User: The target is a glycosyltransferase subfamily 4-like N-terminal domain-containing protein from Actinomycetes: MTTLLVTNDFPPRPGGIQSFVHNLALRQPPASLVVYASTWKGAAKFDADQPFEVVREPTKVLLPTPRAARRSAELARAYGCEAVWFGAAAPLGLLADGLRRRTGIERAVAQTHGHEVGWAALPGARGLLRRIGRGADVVTYLGSTPGYGWTAPCTG

The starting minibinder is: NKLSKKLKREAKKALKKAEKERKKSFSPEDEEIFIIAYVKLRKMGFSKEEATFFALDLALSLMQ

This is the structural model for those sequences.
Amino acid sequence: MTTLLVTNDFPPRPGGIQSFVHNLALRQPPASLVVYASTWKGAAKFDADQPFEVVREPTKVLLPTPRAARRSAELARAYGCEAVWFGAAAPLGLLADGLRRRTGIERAVAQTHGHEVGWAALPGARGLLRRIGRGADVVTYLGSTPGYGWTAPCTG
Amino acid sequence: NKLSKKLKREAKKALKKAEKERKKSFSPEDEEIFIIAYVKLRKMGFSKEEATFFALDLALSLMQ
């Protein structure tokens, strides 16, 4: 099973969420992951050292635009992805429905990191989170579930 | 590029309001991410409220 990781939260962009997402990506089986990410200074050199393909959109901020939808679908088809993983659930998780309709993707997982609880309290943001939850499984961690090819321990 | 300049000014107002409510300033890098995200989200048809919250979420990811 090959997974498409769609994320803004990825090195060399500094941060704890970026490191967390990268550590989970490194724990995936060889040749099981393709990354579609926003770019950052030093991305080309960083990507050359990764054990998976990294494709950078030429923007520091990747959003669920028509272009992002097309590029993610092209990558999912080209690499035969059966799953998509969003490194942060909002707003990129909005891509999930289109990917399921237009590619072989059968499973979509959207990672949360704790700060999204404030989103749930706000009417407009709550509606968007509900849309994301209809298209993807929203998880606060990728825990100790055995047998998931894309999962890793979330503690620590 | 009159729309982009208008939306950039709108984004800066939203950012200053968010800084006041948080009682904490954003770094120049976080400000850049917020402004880029906000402008793009507004062009995509997201409301000011939605664009503010998504752009804020993206900027705060860098701080963690």

Where does it sit?

Model: Its second helix lies along the target loop from Thr59 to Thr65. Its third meets a largely nonpolar patch including target Ala90, Pro91, Trp119 and Leu128, then reaches polar Asn8, Asp9 and Arg13. All structures and outcomes here are computed predictions and may not match real binding.

User: What does Asp57Glu do to the binder?

Model: It is predicted to be neutral. Asp57, in the third helix, hydrogen-bonds to target His115 and touches Trp119, but lies near the similarly charged Glu116. The longer glutamate keeps the bond and the Trp119 contact. The starting design remains the parent.

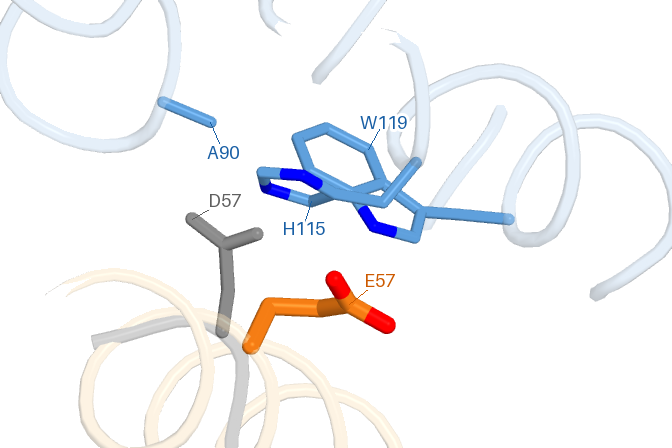
Asp57Glu near target His115 and Trp119, with the old side chain gray, the new one orange and target residues blue. Dashes in these pictures mark polar contacts in a single prediction; the text counts only contacts that most of the models share.

User: And Asp57Gly?

Model: Predicted binding is weaker, with no reliable placement of the binder. Glycine has no side chain to offer target His115 or Trp119, and may loosen the helix.

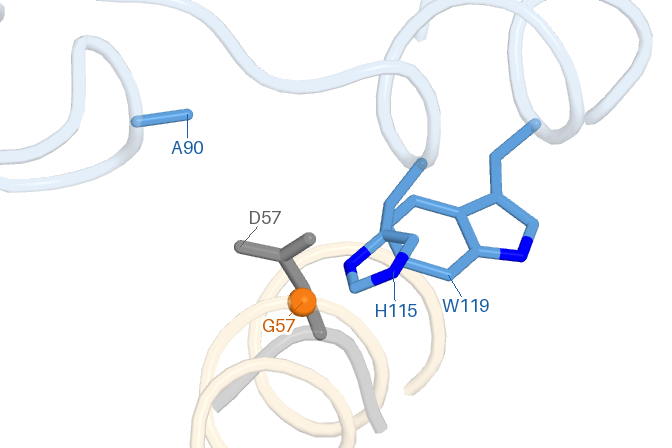
Asp57Gly beside target Ala90, His115 and Trp119.

User: What about Glu32Leu + Lys40Asn + Asp57Phe + Leu62Met?

Model: The set is predicted to be deleterious, and its position is uncertain. In the parent, Glu32 forms a salt bridge with target Lys60, Lys40 hydrogen-bonds to Thr59 and the Val61 backbone, and Leu62 touches Arg13. Leucine cannot make that bridge and asparagine may fall short, but no substitution can be singled out.

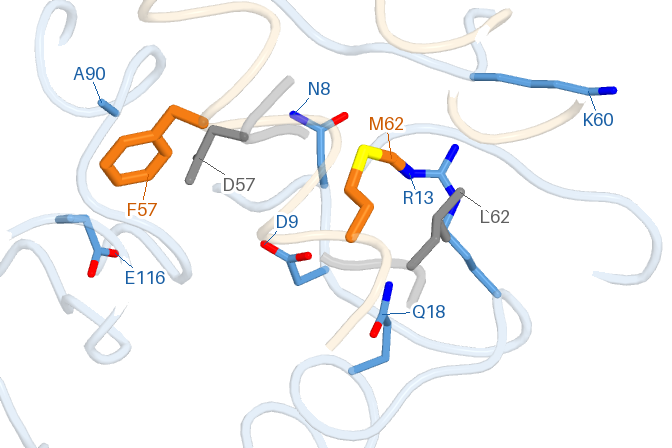
Leu62Met and Asp57Phe near target Asp9, Arg13, Ala90 and Glu116.

User: Ala37Asp?

Model: Predicted binding weakens, leaving no dependable model of the complex. Ala37, in the second helix, only grazes target Val61 and Leu63. Burying a charge against these nonpolar residues is probably costly.

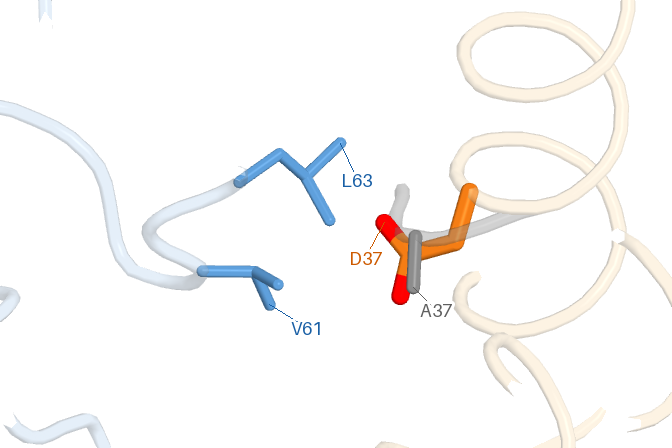
Ala37Asp beside target Val61 and Leu63.

User: How does Gln64Ile fare?

Model: Predicted binding is essentially unchanged. The binder's terminal residue loses its contact with target Ile17 but keeps its bond to Gly16, which runs backbone to backbone and needs no particular side chain.

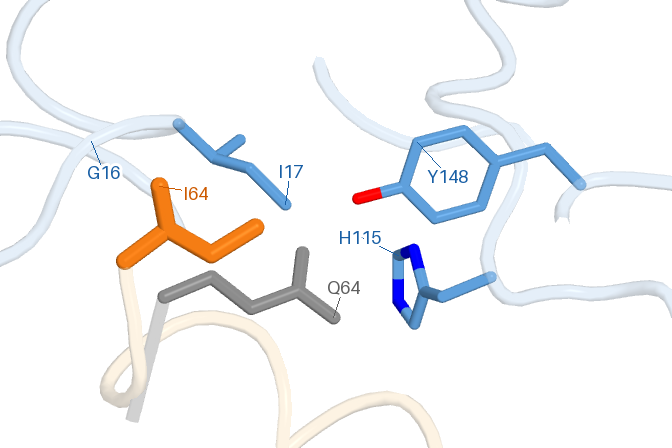
Gln64Ile near target Gly16 and Ile17.

User: Asp57Asn?

Model: This is predicted to be deleterious, and the binder has no clear placement. Asparagine is aspartate's size without its charge, so merely removing the repulsion from target Glu116 seems insufficient. It may also partner His115 less well.

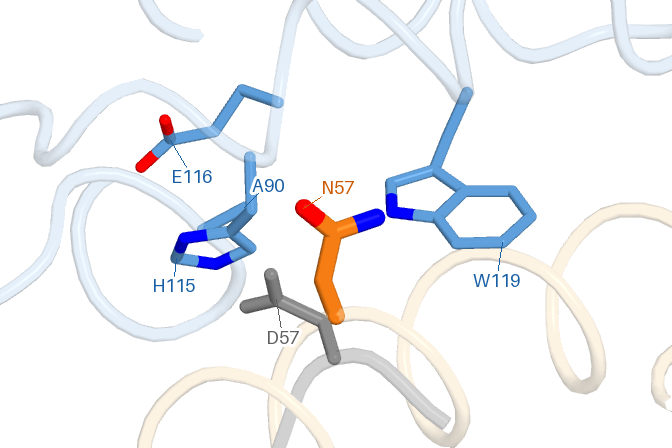
Asp57Asn beside target His115, Glu116 and Trp119.

User: What happens with Ile33Glu?

Model: Predicted binding is weaker and the arrangement uncertain. Ile33, in the second helix, rests against target Trp40 and Val61, a greasy surface that likely suits a carboxylate poorly.

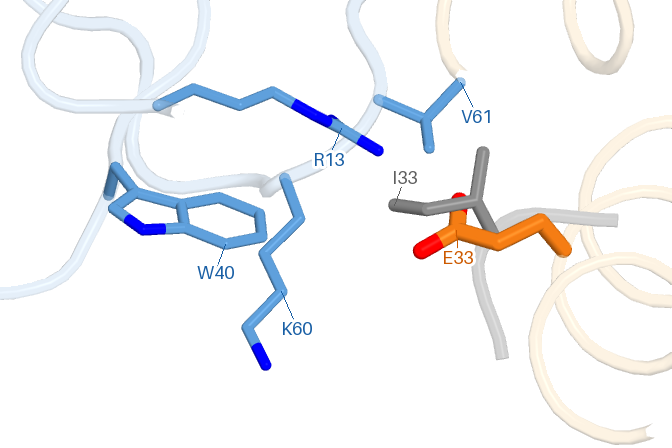
Ile33Glu near target Trp40 and Val61.

User: Met44Leu?

Model: The swap is predicted to be neutral. At the end of the second helix, leucine covers target Pro64 and Thr65 as methionine does, so either nonpolar side chain appears adequate. Binder Asp57 also gains packing against target His115.

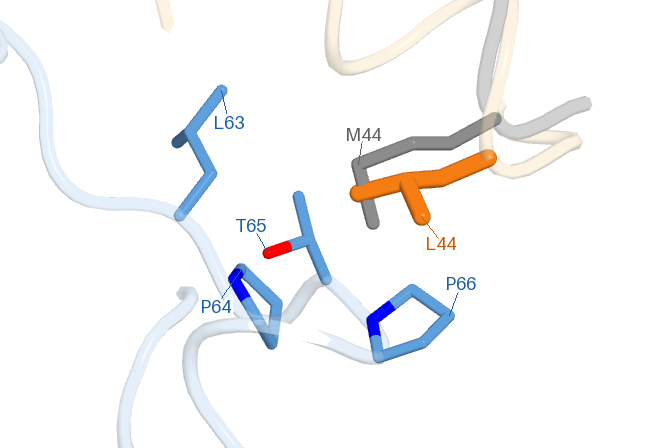
Met44Leu beside target Pro64 and Thr65.

User: And Lys40Arg + Glu50Tyr + Phe53Arg + Phe54Gly?

Model: Together they weaken predicted binding, and no convincing complex emerges. The parent's Phe53 lies against target Trp119 and Leu122, Phe54 against Ala90, Pro91, Trp119 and Leu128, and Glu50 against Leu128. Losing both rings is a plausible cause, though the other substitutions could contribute.

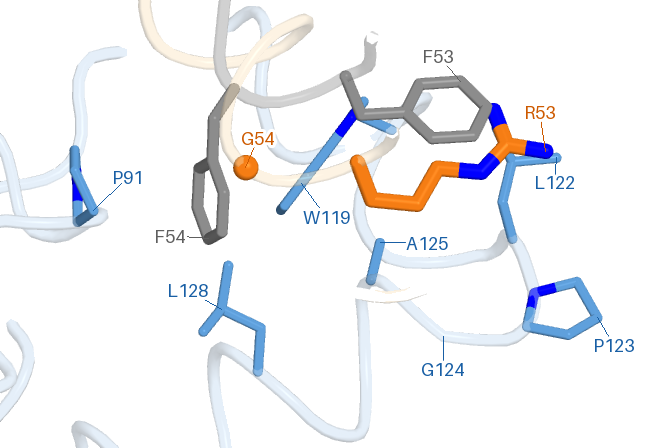
Phe53Arg and Phe54Gly near target Pro91, Trp119, Leu122 and Leu128.

User: Leu58Gln?

Model: It makes little predicted difference. Leucine in this third-helix position touches target Asn8; glutamine hydrogen-bonds to it and adds a backbone hydrogen bond with Arg13. Meanwhile, binder Glu50 and Gln64 lose contact with target Leu128 and Ile17 respectively, perhaps offsetting the gain.

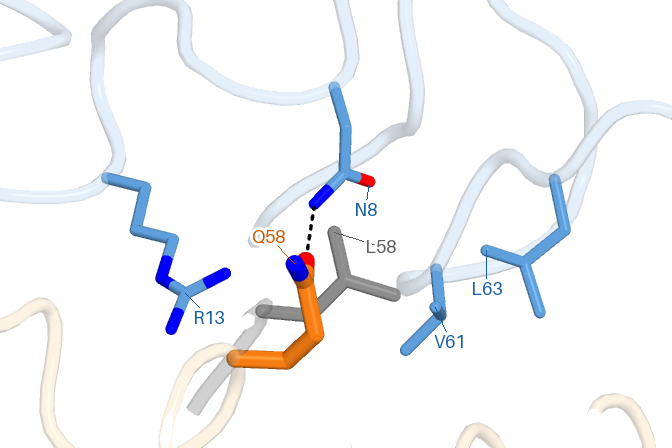
Leu58Gln near target Asn8 and Arg13.

User: What about Met44Asp + Glu50Phe + Asp57His + Ser61Tyr?

Model: The combination is predicted to be deleterious, without a trustworthy placement. It puts a charge where methionine covers target Pro64, and a bulky ring where Ser61 hydrogen-bonds to target Asp9. Either could hurt, as could the changes facing Leu128 and His115.

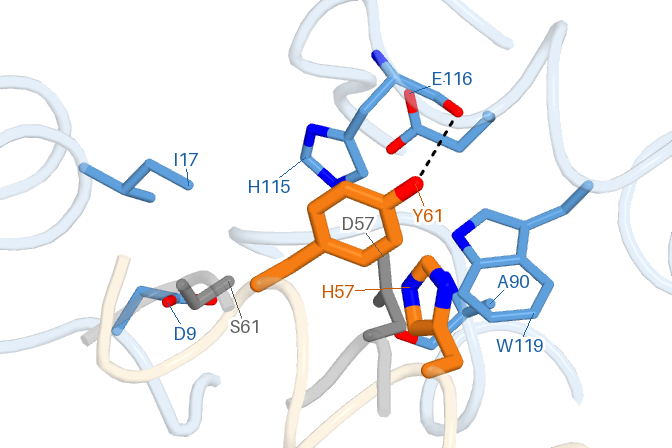
Asp57His and Ser61Tyr near target Asp9, His115 and Glu116.

User: Glu32Ser + Glu50Lys + Phe54Leu + Leu58Tyr?

Model: Predicted binding is weaker, and the binder's position is unresolved. This candidate gives up the salt bridge to target Lys60, reverses a charge beside Leu128, shrinks the side chain on Pro91 and enlarges the one by Asn8. Their effects cannot be separated.

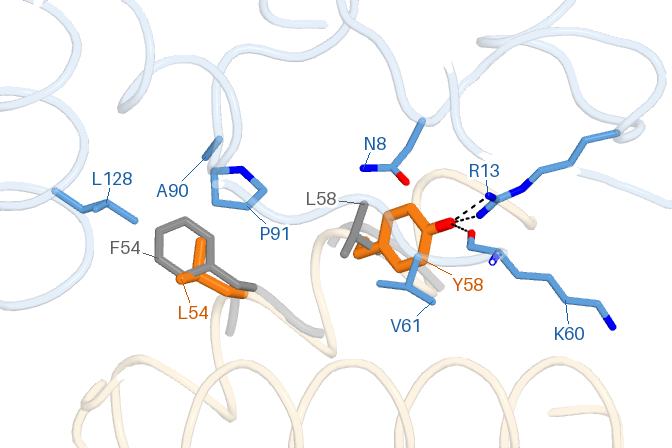
Leu58Tyr and Phe54Leu near target Asn8, Pro91 and Leu128.

User: What does Glu21Arg do?

Model: It is predicted to be beneficial. Glu21, in the first helix, has no consistent target contact, whereas arginine reaches Leu122, probably helped by its length. Binder Phe53 shifts from target Leu122 to Leu128, and Asp57 gains a backbone hydrogen bond with His115. This candidate becomes the parent.

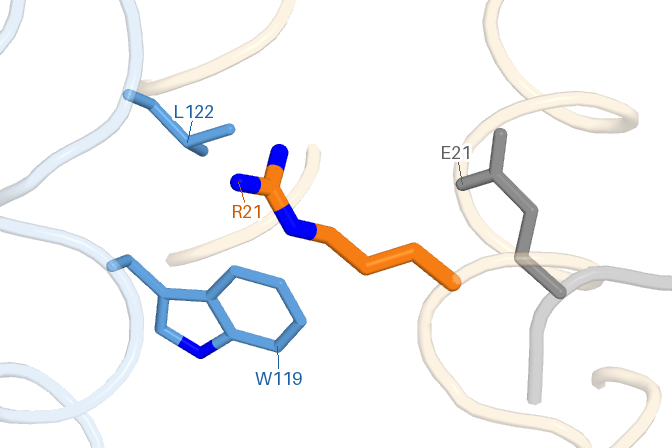
Glu21Arg near target Trp119 and Leu122.

User: Ile36Val + Ala37Ile + Glu49Asp + Glu50Asp?

Model: Predicted binding is far weaker, with no credible fit. The substitutions shorten the side chains touching target Val61, Pro123 and Leu128, and add bulk at binder position 37, beside Val61 and Leu63. Lost reach, crowding and aspartate's poorer helix propensity are all possible causes.

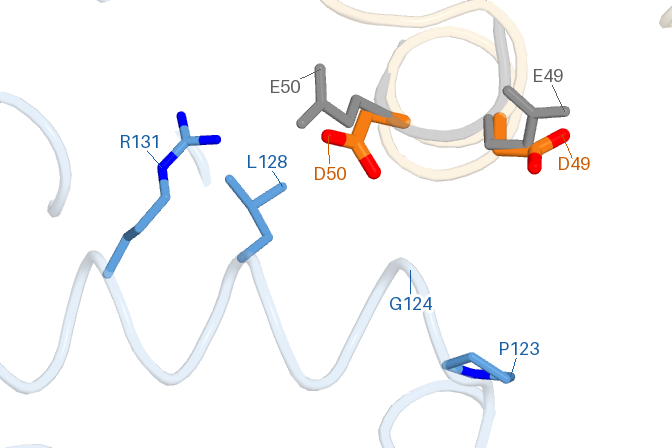
Glu50Asp and Glu49Asp near target Pro123, Leu128 and Arg131.

User: Asp57Met?

Model: It is predicted to be strongly beneficial. Methionine gives up the hydrogen bonds to target His115, removes the like charge near Glu116, and nestles against Ala90, Glu116 and Trp119. Binder Arg22 also reaches that tryptophan. With glycine and asparagine deleterious and glutamate neutral in the predictions, this spot seems to favor a long, flexible, nonpolar side chain. This is the new parent.

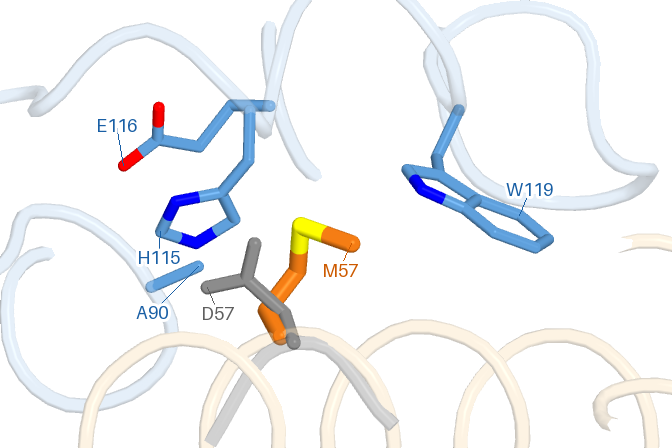
Asp57Met among target Ala90, His115, Glu116 and Trp119.

User: And Ile36Tyr + Phe46Tyr + Leu56Ile + Gln64Asn?

Model: Predicted binding is stronger, so all four are carried forward. Tyr36 keeps the contact with target Val61 and adds a hydrogen bond to Thr59. Tyr46, in the loop before the third helix, still meets Leu94 and Leu128, and Ile56 still meets Trp119. Asn64 touches Pro14 instead of Gly16 and Ile17.

Elsewhere, binder Leu58 moves from target Asn8 to Val61, while binder Leu41 and Phe53 leave Leu63 and Leu128 respectively. The new hydrogen bond may help, but no candidate isolates it.

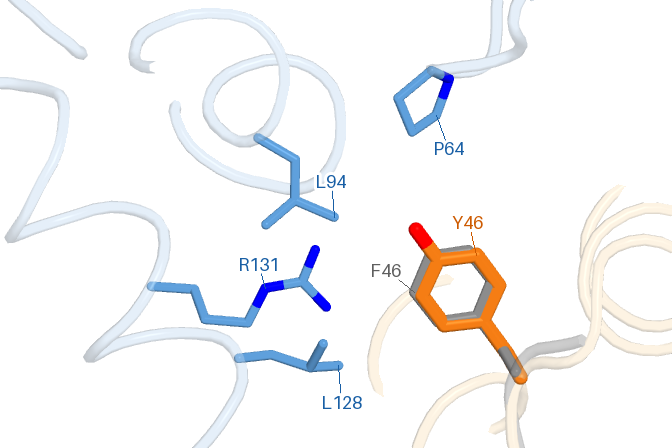
Phe46Tyr near target Leu94 and Leu128.

User: Which design is best overall?

Model: This one, carrying Glu21Arg + Ile36Tyr + Phe46Tyr + Leu56Ile + Asp57Met + Gln64Asn. Its predicted binding is far stronger than the starting design's, and its interface is modelled with confidence.

Its sequence is: NKLSKKLKREAKKALKKAEKRRKKSFSPEDEEIFIYAYVKLRKMGYSKEEATFFAIMLALSLMN

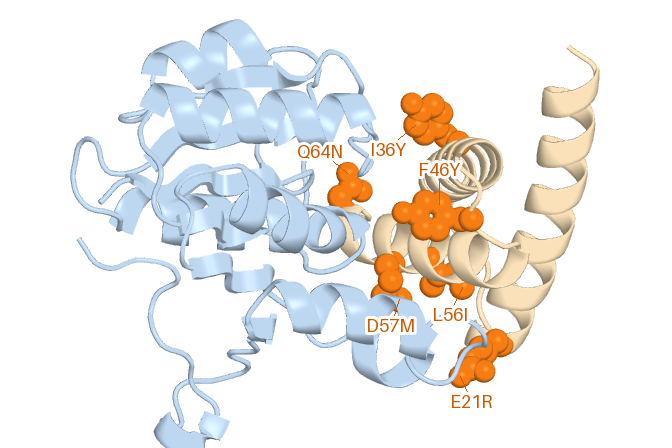
The final complex, with the target pale blue, the binder pale orange and side chains that differ from the start as orange spheres.

User: So what does this target want from a binder?

Model: The predictions favor nonpolar coverage around target Trp119, Ala90, Pro91 and Leu128. The clearest single gains are methionine at binder position 57 and arginine at 21, which ends up touching target Trp119 and Leu122 and hydrogen-bonding to the Gly118 backbone. Binder Tyr46, Phe53 and Phe54 supply aromatic packing, though none is tested alone.

Along the target's Val61 loop, they favor nonpolar Ile33, small Ala37, and methionine or leucine at binder position 44. Binder Tyr36 and Ser61 provide hydrogen bonds to target Thr59 and Asp9, while positions 58 and 64 tolerate some variation. The predictions argue against acidic side chains at binder positions 33 and 37, glycine or asparagine at 57 and, less certainly, giving up the rings at 53 and 54.